The target is a bacterial YchJ-like middle NTF2-like domain-containing protein.

Target sequence: MRTASTAERLMRSRFSAFAVHDAAYLLRSWHPSTRPEEIDFDPRLRWTRLEILGTTDGTPFHTEGTVEFRAHYTVRGEEGSQHENSRFARVDGAWVYVDAME

Starting binder, a nanobody numbered sequentially along its chain: EVQLQASGGGFVQPGGSLRLSCAASGATFNPIAMGWFRQAPGKEREFVSAITADRIPLHYYADSVKGRFTISRDNSKNTVYLQMNSLRAEDTATYYCAWRFRVGANDEYDYWGQGTQVTVSS

Folding the sequences together gives this model.
């Protein structure tokens, strides 16, 4: 399986996985120390777009990084968004999501 | 075996420009990324810039060089470039290129060039 070359590319792929309810992808791209047992998707929530606001490190030549983003959604036609600055790290060479900083 | 040849360094006055090149030759693999690092005497090597090898690449820059340096590549020549504008004394360093390759399923290896000296002085 191809792995993301940067933390930002991983974040984008995880956003797509959230949008299509791909729990298996989300769990395997999650740091083992923070990974949940399962993922509950809200069937009324529709993720609509991802806005990358900034990054620190997270390049192909780094082993840690952050991605700050705003993920937009609708719930029963009402718009909302989630703002997060997320930590990422490489585990066995693959970028994985660790947790939120804020 | 991959060999990296970095060139384009030199002496320049503050505010000037230089363009570094890093050509890869030998037994080339599909690269994952190419980048530039620098090391001034008595300092640790630091990241400068990187470009991913994807069809639509991502470009990364250290905060200290954003807006002044531009990384680019020419796949037909297996070459990556660093255009350095508005040079400052603090940019004085040996600049090293690095190419990261995937080997096997999850193994990645970095190859490093010998370096090229950039000196910015009045």
């Amino acid at each position: 399986m191809r792995t993301a070359s940067t933390a930002e590319r991983l974040m984008r792929s995880r956003f797509s996985a959230f949008a299509v309810h791909d729990a298996a992808y989300l769990l395997r791209s999650w740091h083992p120390s923070t990974r949940p047992e399962e993922i509950d998707f809200d069937p009324r929530l529709r993720w609509t777009r991802l806005e990358i606001l900034g990054t620190t490190d997270g390049t192909p030549f780094h082993t840690e990084g952050t991605v700050e983003f705003r993920a937009h959604y609708t719930v029963r036609g009402e718009e909302g968004s989630q703002h997060e600055n997320s930590r990422f790290a490489r585990v066995d060479g693959a970028w994985v999501y660790v947790d939120a900083m804020e | 075996e991959v060999q990296l040849q970095a060139s384009g360094g030199g002496f320049v006055q503050p505010g000037g420009s230089l363009r570094l090149s890093c050509a890869a030759s030998g037994a080339t693999f599909n690269p994952i990324a190419m980048g530039w690092f620098r090391q001034a005497p008595g300092k640790e090597r630091e990241f400068v810039s990187a470009i991913t090898a994807d069809r639509i690449p991502l470009h990364y820059y250290a905060d200290s060089v954003k807006g002044r340096f531009t990384i680019s590549r020419d796949n037909s020549k297996n070459t990556v470039y660093l255009q350095m504008n508005s040079l400052r004394a603090e940019d004085t360093a040996t600049y090293y290129c690095a190419w990261r390759f995937r080997v096997g399923a999850n193994d990645e290896y970095d190859y490093w060039g010998q370096g090229t000296q950039v000196t910015v002085s009045s």

All structures and effects on binding described here are inferred by computation, not observed in experiments.

The first trial makes the substitution G35R in the binder's CDR1, where the glycine only grazes F61 of the target. The variant scores far below the starting design, which remains the template, the best design so far and the basis for the next trial. The model cannot place the variant on the target with confidence. A long, charged arginine probably does not fit where glycine leaves room for the aromatic ring.

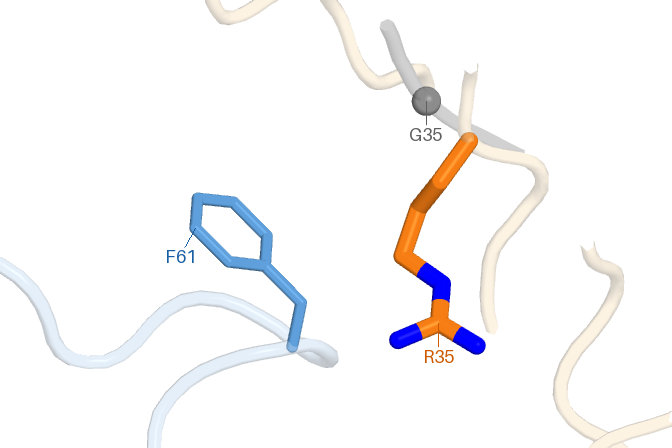
G35R beside target F61, with the old side chain in gray, the new one in orange and the target in blue. Here and below, any dashes link polar atoms that lie close in one sampled model; the discussion ignores those that don't recur across predictions.

The second trial is I56E/R102W. In CDR2, I56 hydrogen-bonds through its backbone to target R9; in CDR3, R102 brushes target T3. The pair is predicted to be helpful and becomes part of the template. E56 keeps the backbone bond, and W102 rests against target R2. Both substitutions make the binder less positive near target arginines, and tryptophan offers a broad face for an arginine to lie on. Either could account for the gain.

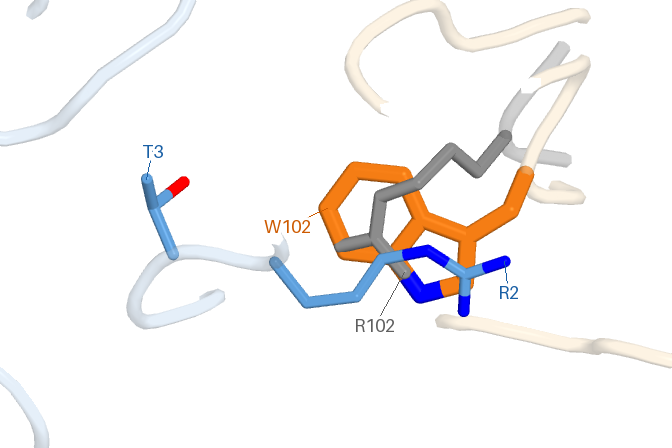
R102W with target R2 and T3.

Next, N30T/A33H/G35V alters CDR1. N30 lightly touches target R2, A33 sits against target P60 and F61, and G35 borders F61. By the model, this variant is much less likely to bind, and it is dropped. No reliable complex emerges. Larger side chains at 33 and 35 plausibly crowd the target's P60–F61 loop, though the effects of the three substitutions cannot be separated.

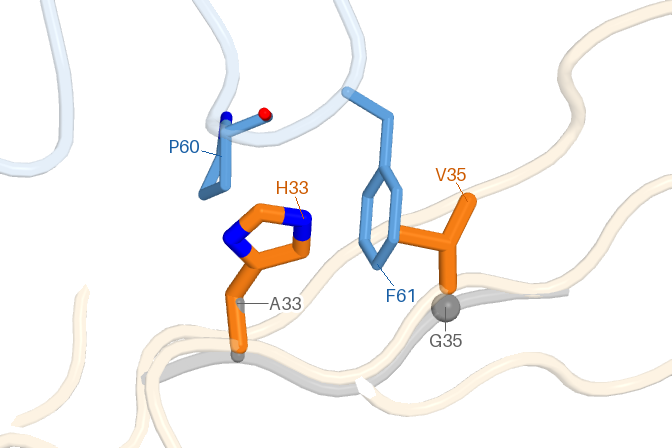
A33H and G35V with target P60 and F61, the variant superimposed on the template's pose.

The fourth trial, D54M, replaces a CDR2 aspartate that forms a salt bridge with target R9. It is predicted to be very harmful, so the template keeps D54. Methionine lies against R9 but cannot pair with its charge. Other contacts also disappear: the backbone bond from binder E56 to R9, and the packing of binder L58 on target E8 and binder Y60 on target P60. The salt bridge seems to hold this whole stretch in position.

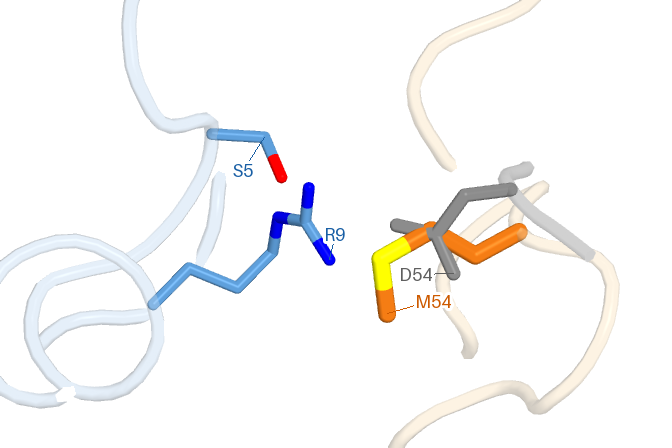
D54M with target S5 and R9.

In P31V/N106S/D110N, the CDR1 proline has no lasting target contact, while in CDR3, N106 rests on target M1 and D110 skims F61. The variant scores above the template and replaces it. Neither V31 nor S106 holds a contact, but N110 settles against F61. Binder I32 and R100 gain packing on target P60 as binder Y60 loses it. A neutral amide may suit the edge of the aromatic ring better than a carboxylate, although removing the proline could also let CDR1 adjust.

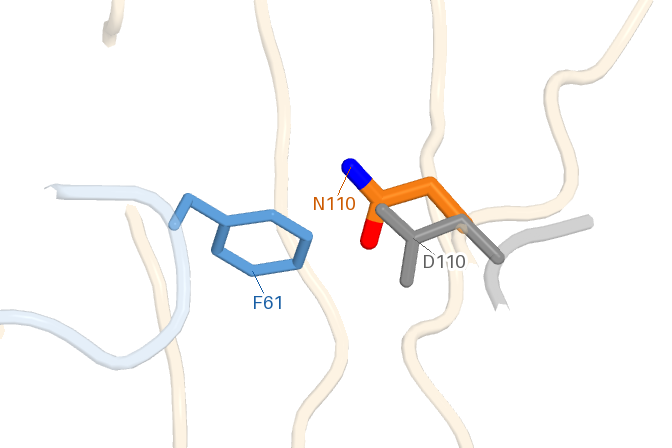
D110N with target F61.

The sixth trial is E56L/A105F. E56 supplies the backbone bond to target R9, and A105 in CDR3 makes glancing contact with target M1 and R2. This combination scores below the template and is set aside. L56 preserves the bond, which needs no particular side chain, while F105 finds no stable partner. Losing a negative charge near R9 or exposing hydrophobic side chains could be costly, but the contacts do not settle the cause.

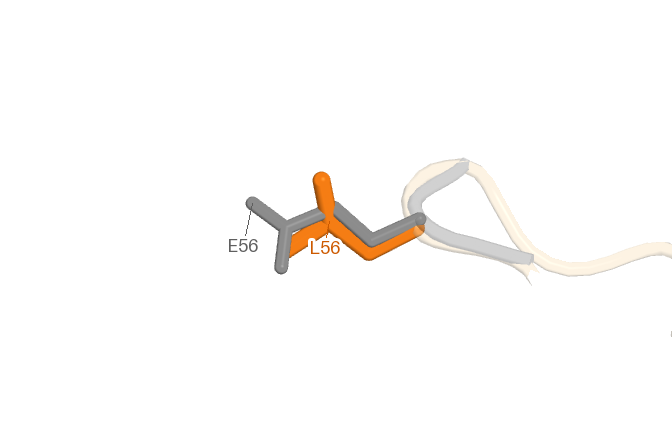
E56L, with no target residue near enough to be drawn.

I32P/L58I follows. I32 in CDR1 lies against target P60, and L58 in CDR2 against target E8 and R9. The model makes the variant far less likely to bind, and both substitutions are discarded. Its position on the target is uncertain. Proline may distort CDR1, and isoleucine, which branches closer to the backbone than leucine, may fit poorly against the target helix.

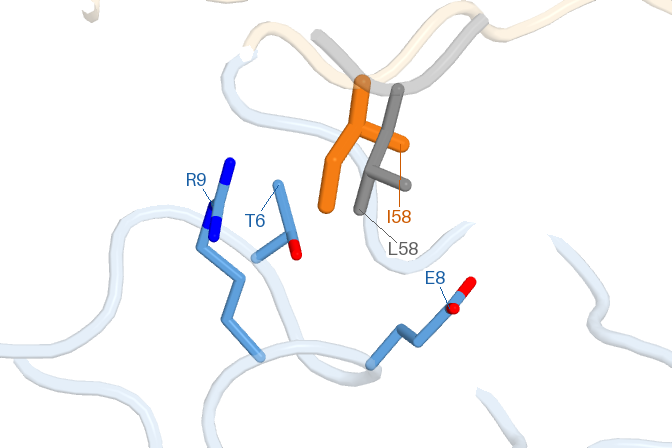
L58I with target T6, E8 and R9.

The eighth trial tests F29D, at a CDR1 position with no persistent target contact. The substitution is predicted to be helpful and is carried forward. D29 makes no steady contact either, so direct interactions do not explain the gain. An effect on the loop's shape, or a longer-range attraction to the target's arginines, is possible.

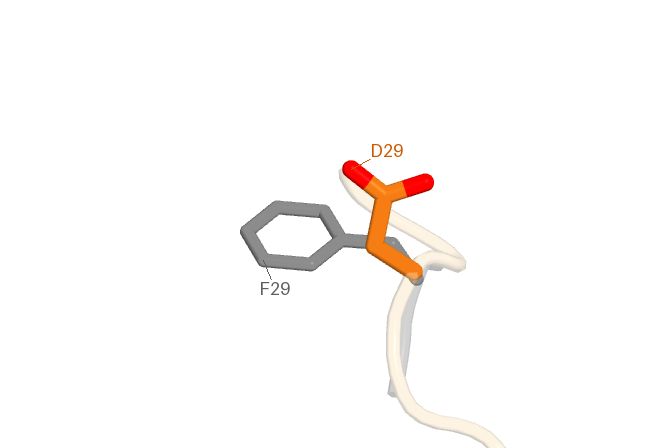
F29D, with no target residue within drawing range.

The ninth trial combines E56I/L58T/W102L. In the template, the E56 backbone binds target R9, L58 covers target E8 and R9, and W102 leans on target R2. The variant scores far below the template, which stands. I56 retains the backbone bond, T58 and binder T52 hydrogen-bond to R9, and binder D54 gains packing there. However, position 58 loses its packing, L102 makes no steady contact, and a hydrogen bond that binder N30 makes to R2 in the template is gone. The new polar contacts apparently cannot make up for these losses.

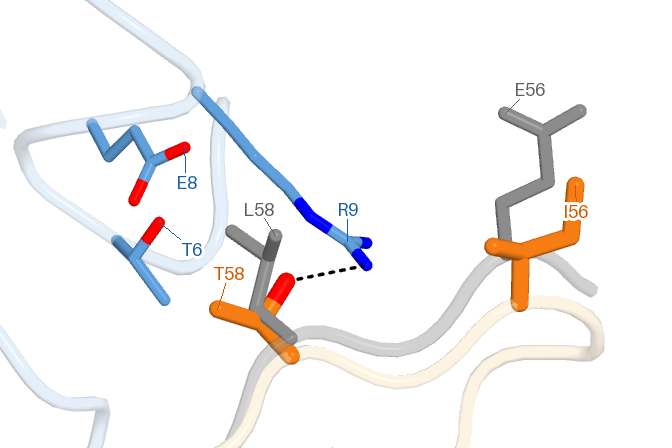
L58T and E56I with target T6, E8 and R9.

I32T/G35A/N110D changes binder residues around the target loop: I32 contacts P60, G35 just reaches F61, and N110 lies against F61. The set is predicted to be strongly harmful and is not kept. A35 does pack against F61, but T32 loses its hold on P60 and D110 only skims the ring. Binder R100 also stops packing on P60, and binder N30 loses its bond to R2. A looser fit around the loop is a likely reason, with no single substitution clearly responsible.

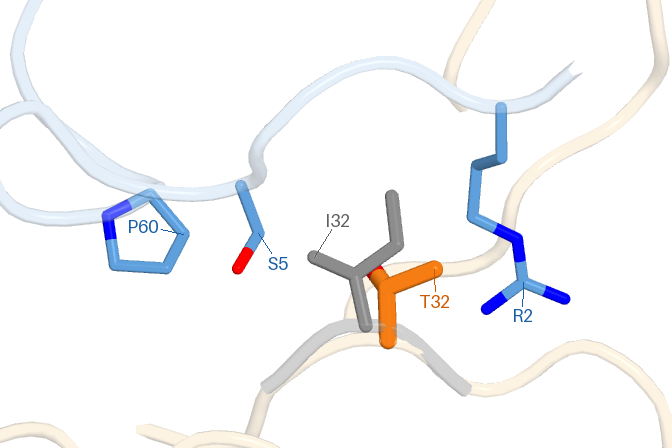
I32T with target R2, S5 and P60.

The eleventh trial, L58F, enlarges the leucine that rests on target E8 and R9. By the model, the variant is less likely to bind, so leucine stays. F58 touches the same residues, and binder D54 gains packing on R9, leaving no lost contact to explain the decline. Leucine's shape may simply match this surface better than a rigid ring does.

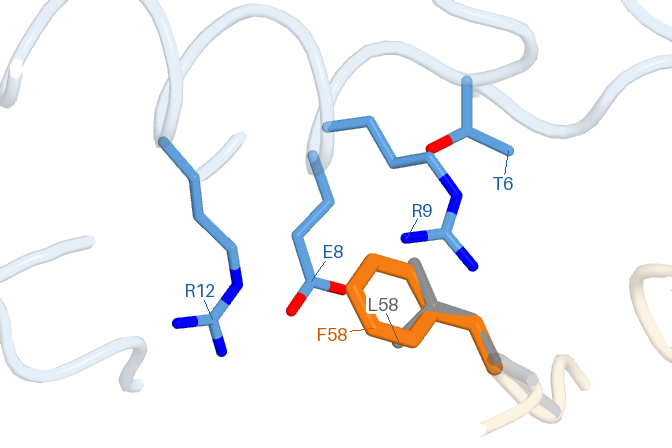
L58F with target T6, E8, R9 and R12.

The twelfth trial is D54M/R100F/A105T. D54 pairs with target R9, and A105 brushes target M1 and R2. R100 in CDR3 hydrogen-bonds to the backbone of target P60 and lies against P60 and F61, despite the nearby positive charge of target R90. The variant scores far below the template and is dropped. The model finds no dependable binding arrangement. D54M was already very harmful alone, so this says little about the other two, although phenylalanine cannot supply the arginine's hydrogen bond.

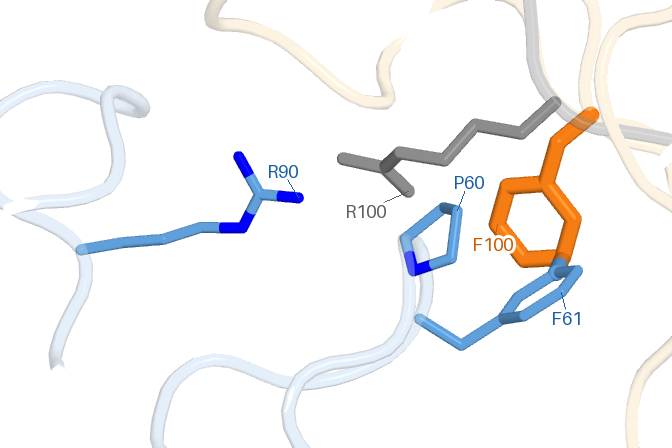
R100F with target P60, F61 and R90.

R100K/G104I revisits the arginine bonded to target P60 and replaces a CDR3 glycine that grazes target R2. The pair is predicted to be harmful, leaving the template unchanged. K100 still packs on P60 and F61 and remains near R90, but the hydrogen bond is lost; I104 has no lasting contact. Charge alone may not replace the reach and geometry of arginine's guanidinium group, and CDR3 may also need glycine's flexibility.

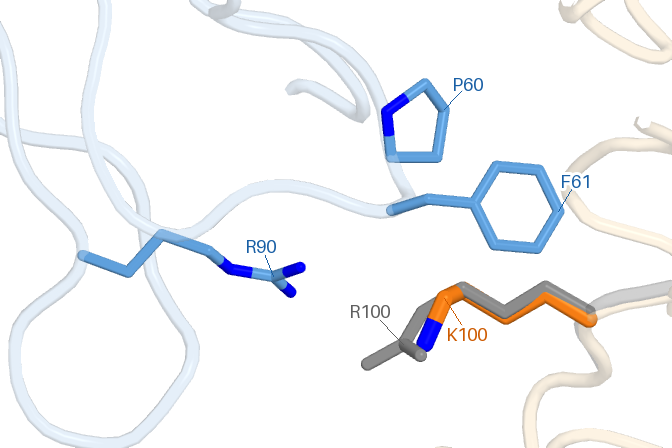
R100K with target P60, F61 and R90.

In A98F/R100M, both original CDR3 residues contact target F61, and R100 also packs on and bonds to P60. The model makes this variant much less likely to bind, and it is not adopted. It yields no trustworthy pose. Phenylalanine at 98 probably competes for the space that F61 occupies, while methionine removes the repulsion from target R90 at the price of the hydrogen bond.

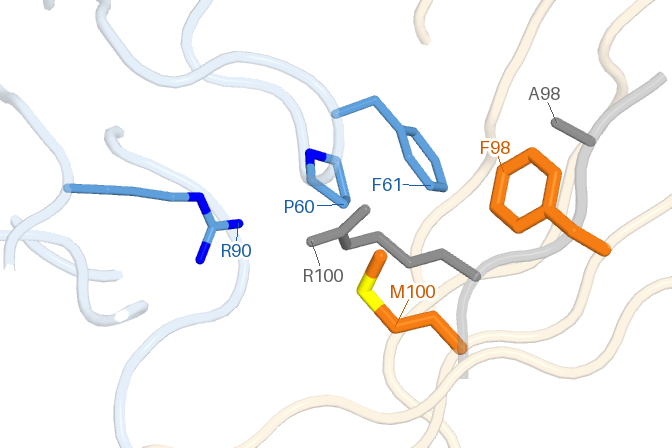
R100M and A98F with target P60, F61 and R90.

The fifteenth trial, G35F/L58F, puts aromatic rings in place of the glycine beside target F61 and the leucine on target E8 and R9. It scores far below the template and is discarded. The variant cannot be positioned with confidence. Because L58F alone cost less and kept its contacts, G35F probably adds the further damage by crowding F61.

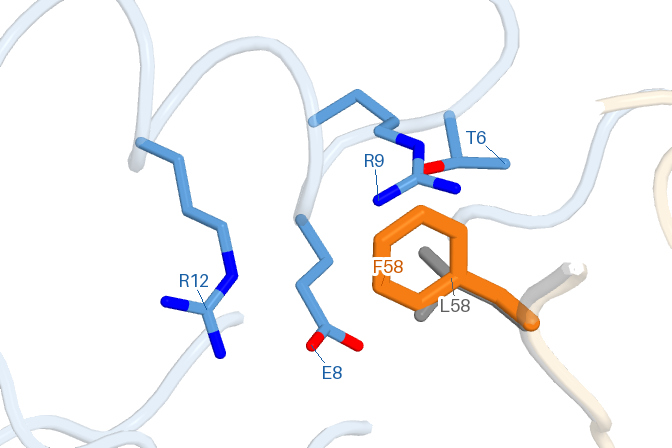
L58F with target T6, E8, R9 and R12, the variant superimposed on the template's pose.

The sixteenth trial is D54V/G104S, replacing the salt-bridge partner of target R9 and the glycine near target R2. It is predicted to be very harmful, and the template is retained. V54 hardly reaches R9, S104 holds no contact, and binder N30 loses its bond to R2. As with D54M, the missing charge pair is the likeliest cause, though the serine may contribute.

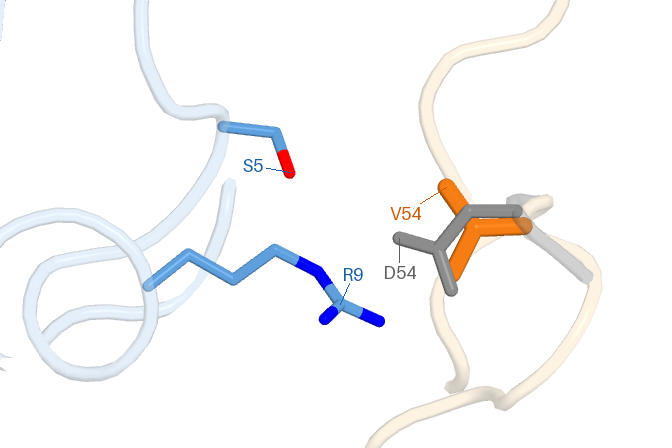
D54V with target S5 and R9.

The best design overall is the template from the eighth trial, carrying F29D/P31V/I56E/R102W/N106S/D110N. It scores far above the starting design, and its interface is predicted with confidence.

Final sequence: EVQLQASGGGFVQPGGSLRLSCAASGATDNVIAMGWFRQAPGKEREFVSAITADREPLHYYADSVKGRFTISRDNSKNTVYLQMNSLRAEDTATYYCAWRFWVGASDEYNYWGQGTQVTVSS

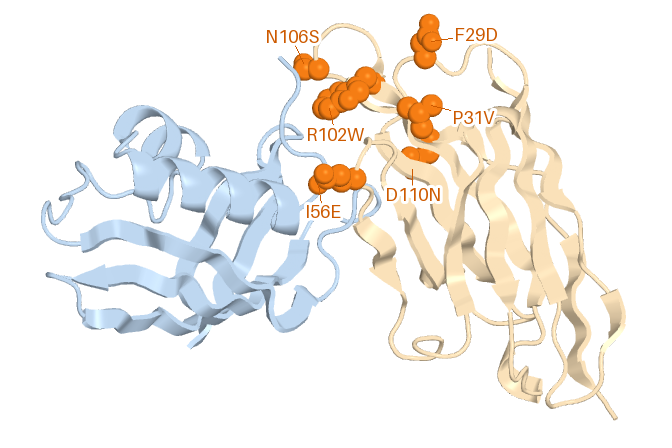
The final complex, with the target in pale blue, the binder in pale orange and side chains that differ from the start as orange spheres.

For this target, the predictions favor a binder that encloses the P60–F61 loop while leaving it room. Binder G35, A33 and A98 are small residues around F61, supported by F37, A50 and a neutral N110, while I32 and T52 meet P60. An arginine at binder position 100 provides both packing and a hydrogen bond to the loop's backbone. In the framework, F47 rests on target T59 and H62, and Y60 on target T6 and T59, with a hydrogen bond to T6; neither was varied.

The target's arginines provide the other anchors. R9 is best served by aspartate at binder position 54, a backbone bond from 56 and leucine at 58. R2 meets binder N30 and W102, and R90 pairs with binder E108. The predictions favor keeping the acidic D29 and E56 as well, though neither forms a salt bridge with the target. They disfavor bulk at 35, loss of the charge at 54 and reshaping of 58. Enlarging 33 or 98 and replacing I32 or R100 also look best avoided, although those changes were tested only in combinations.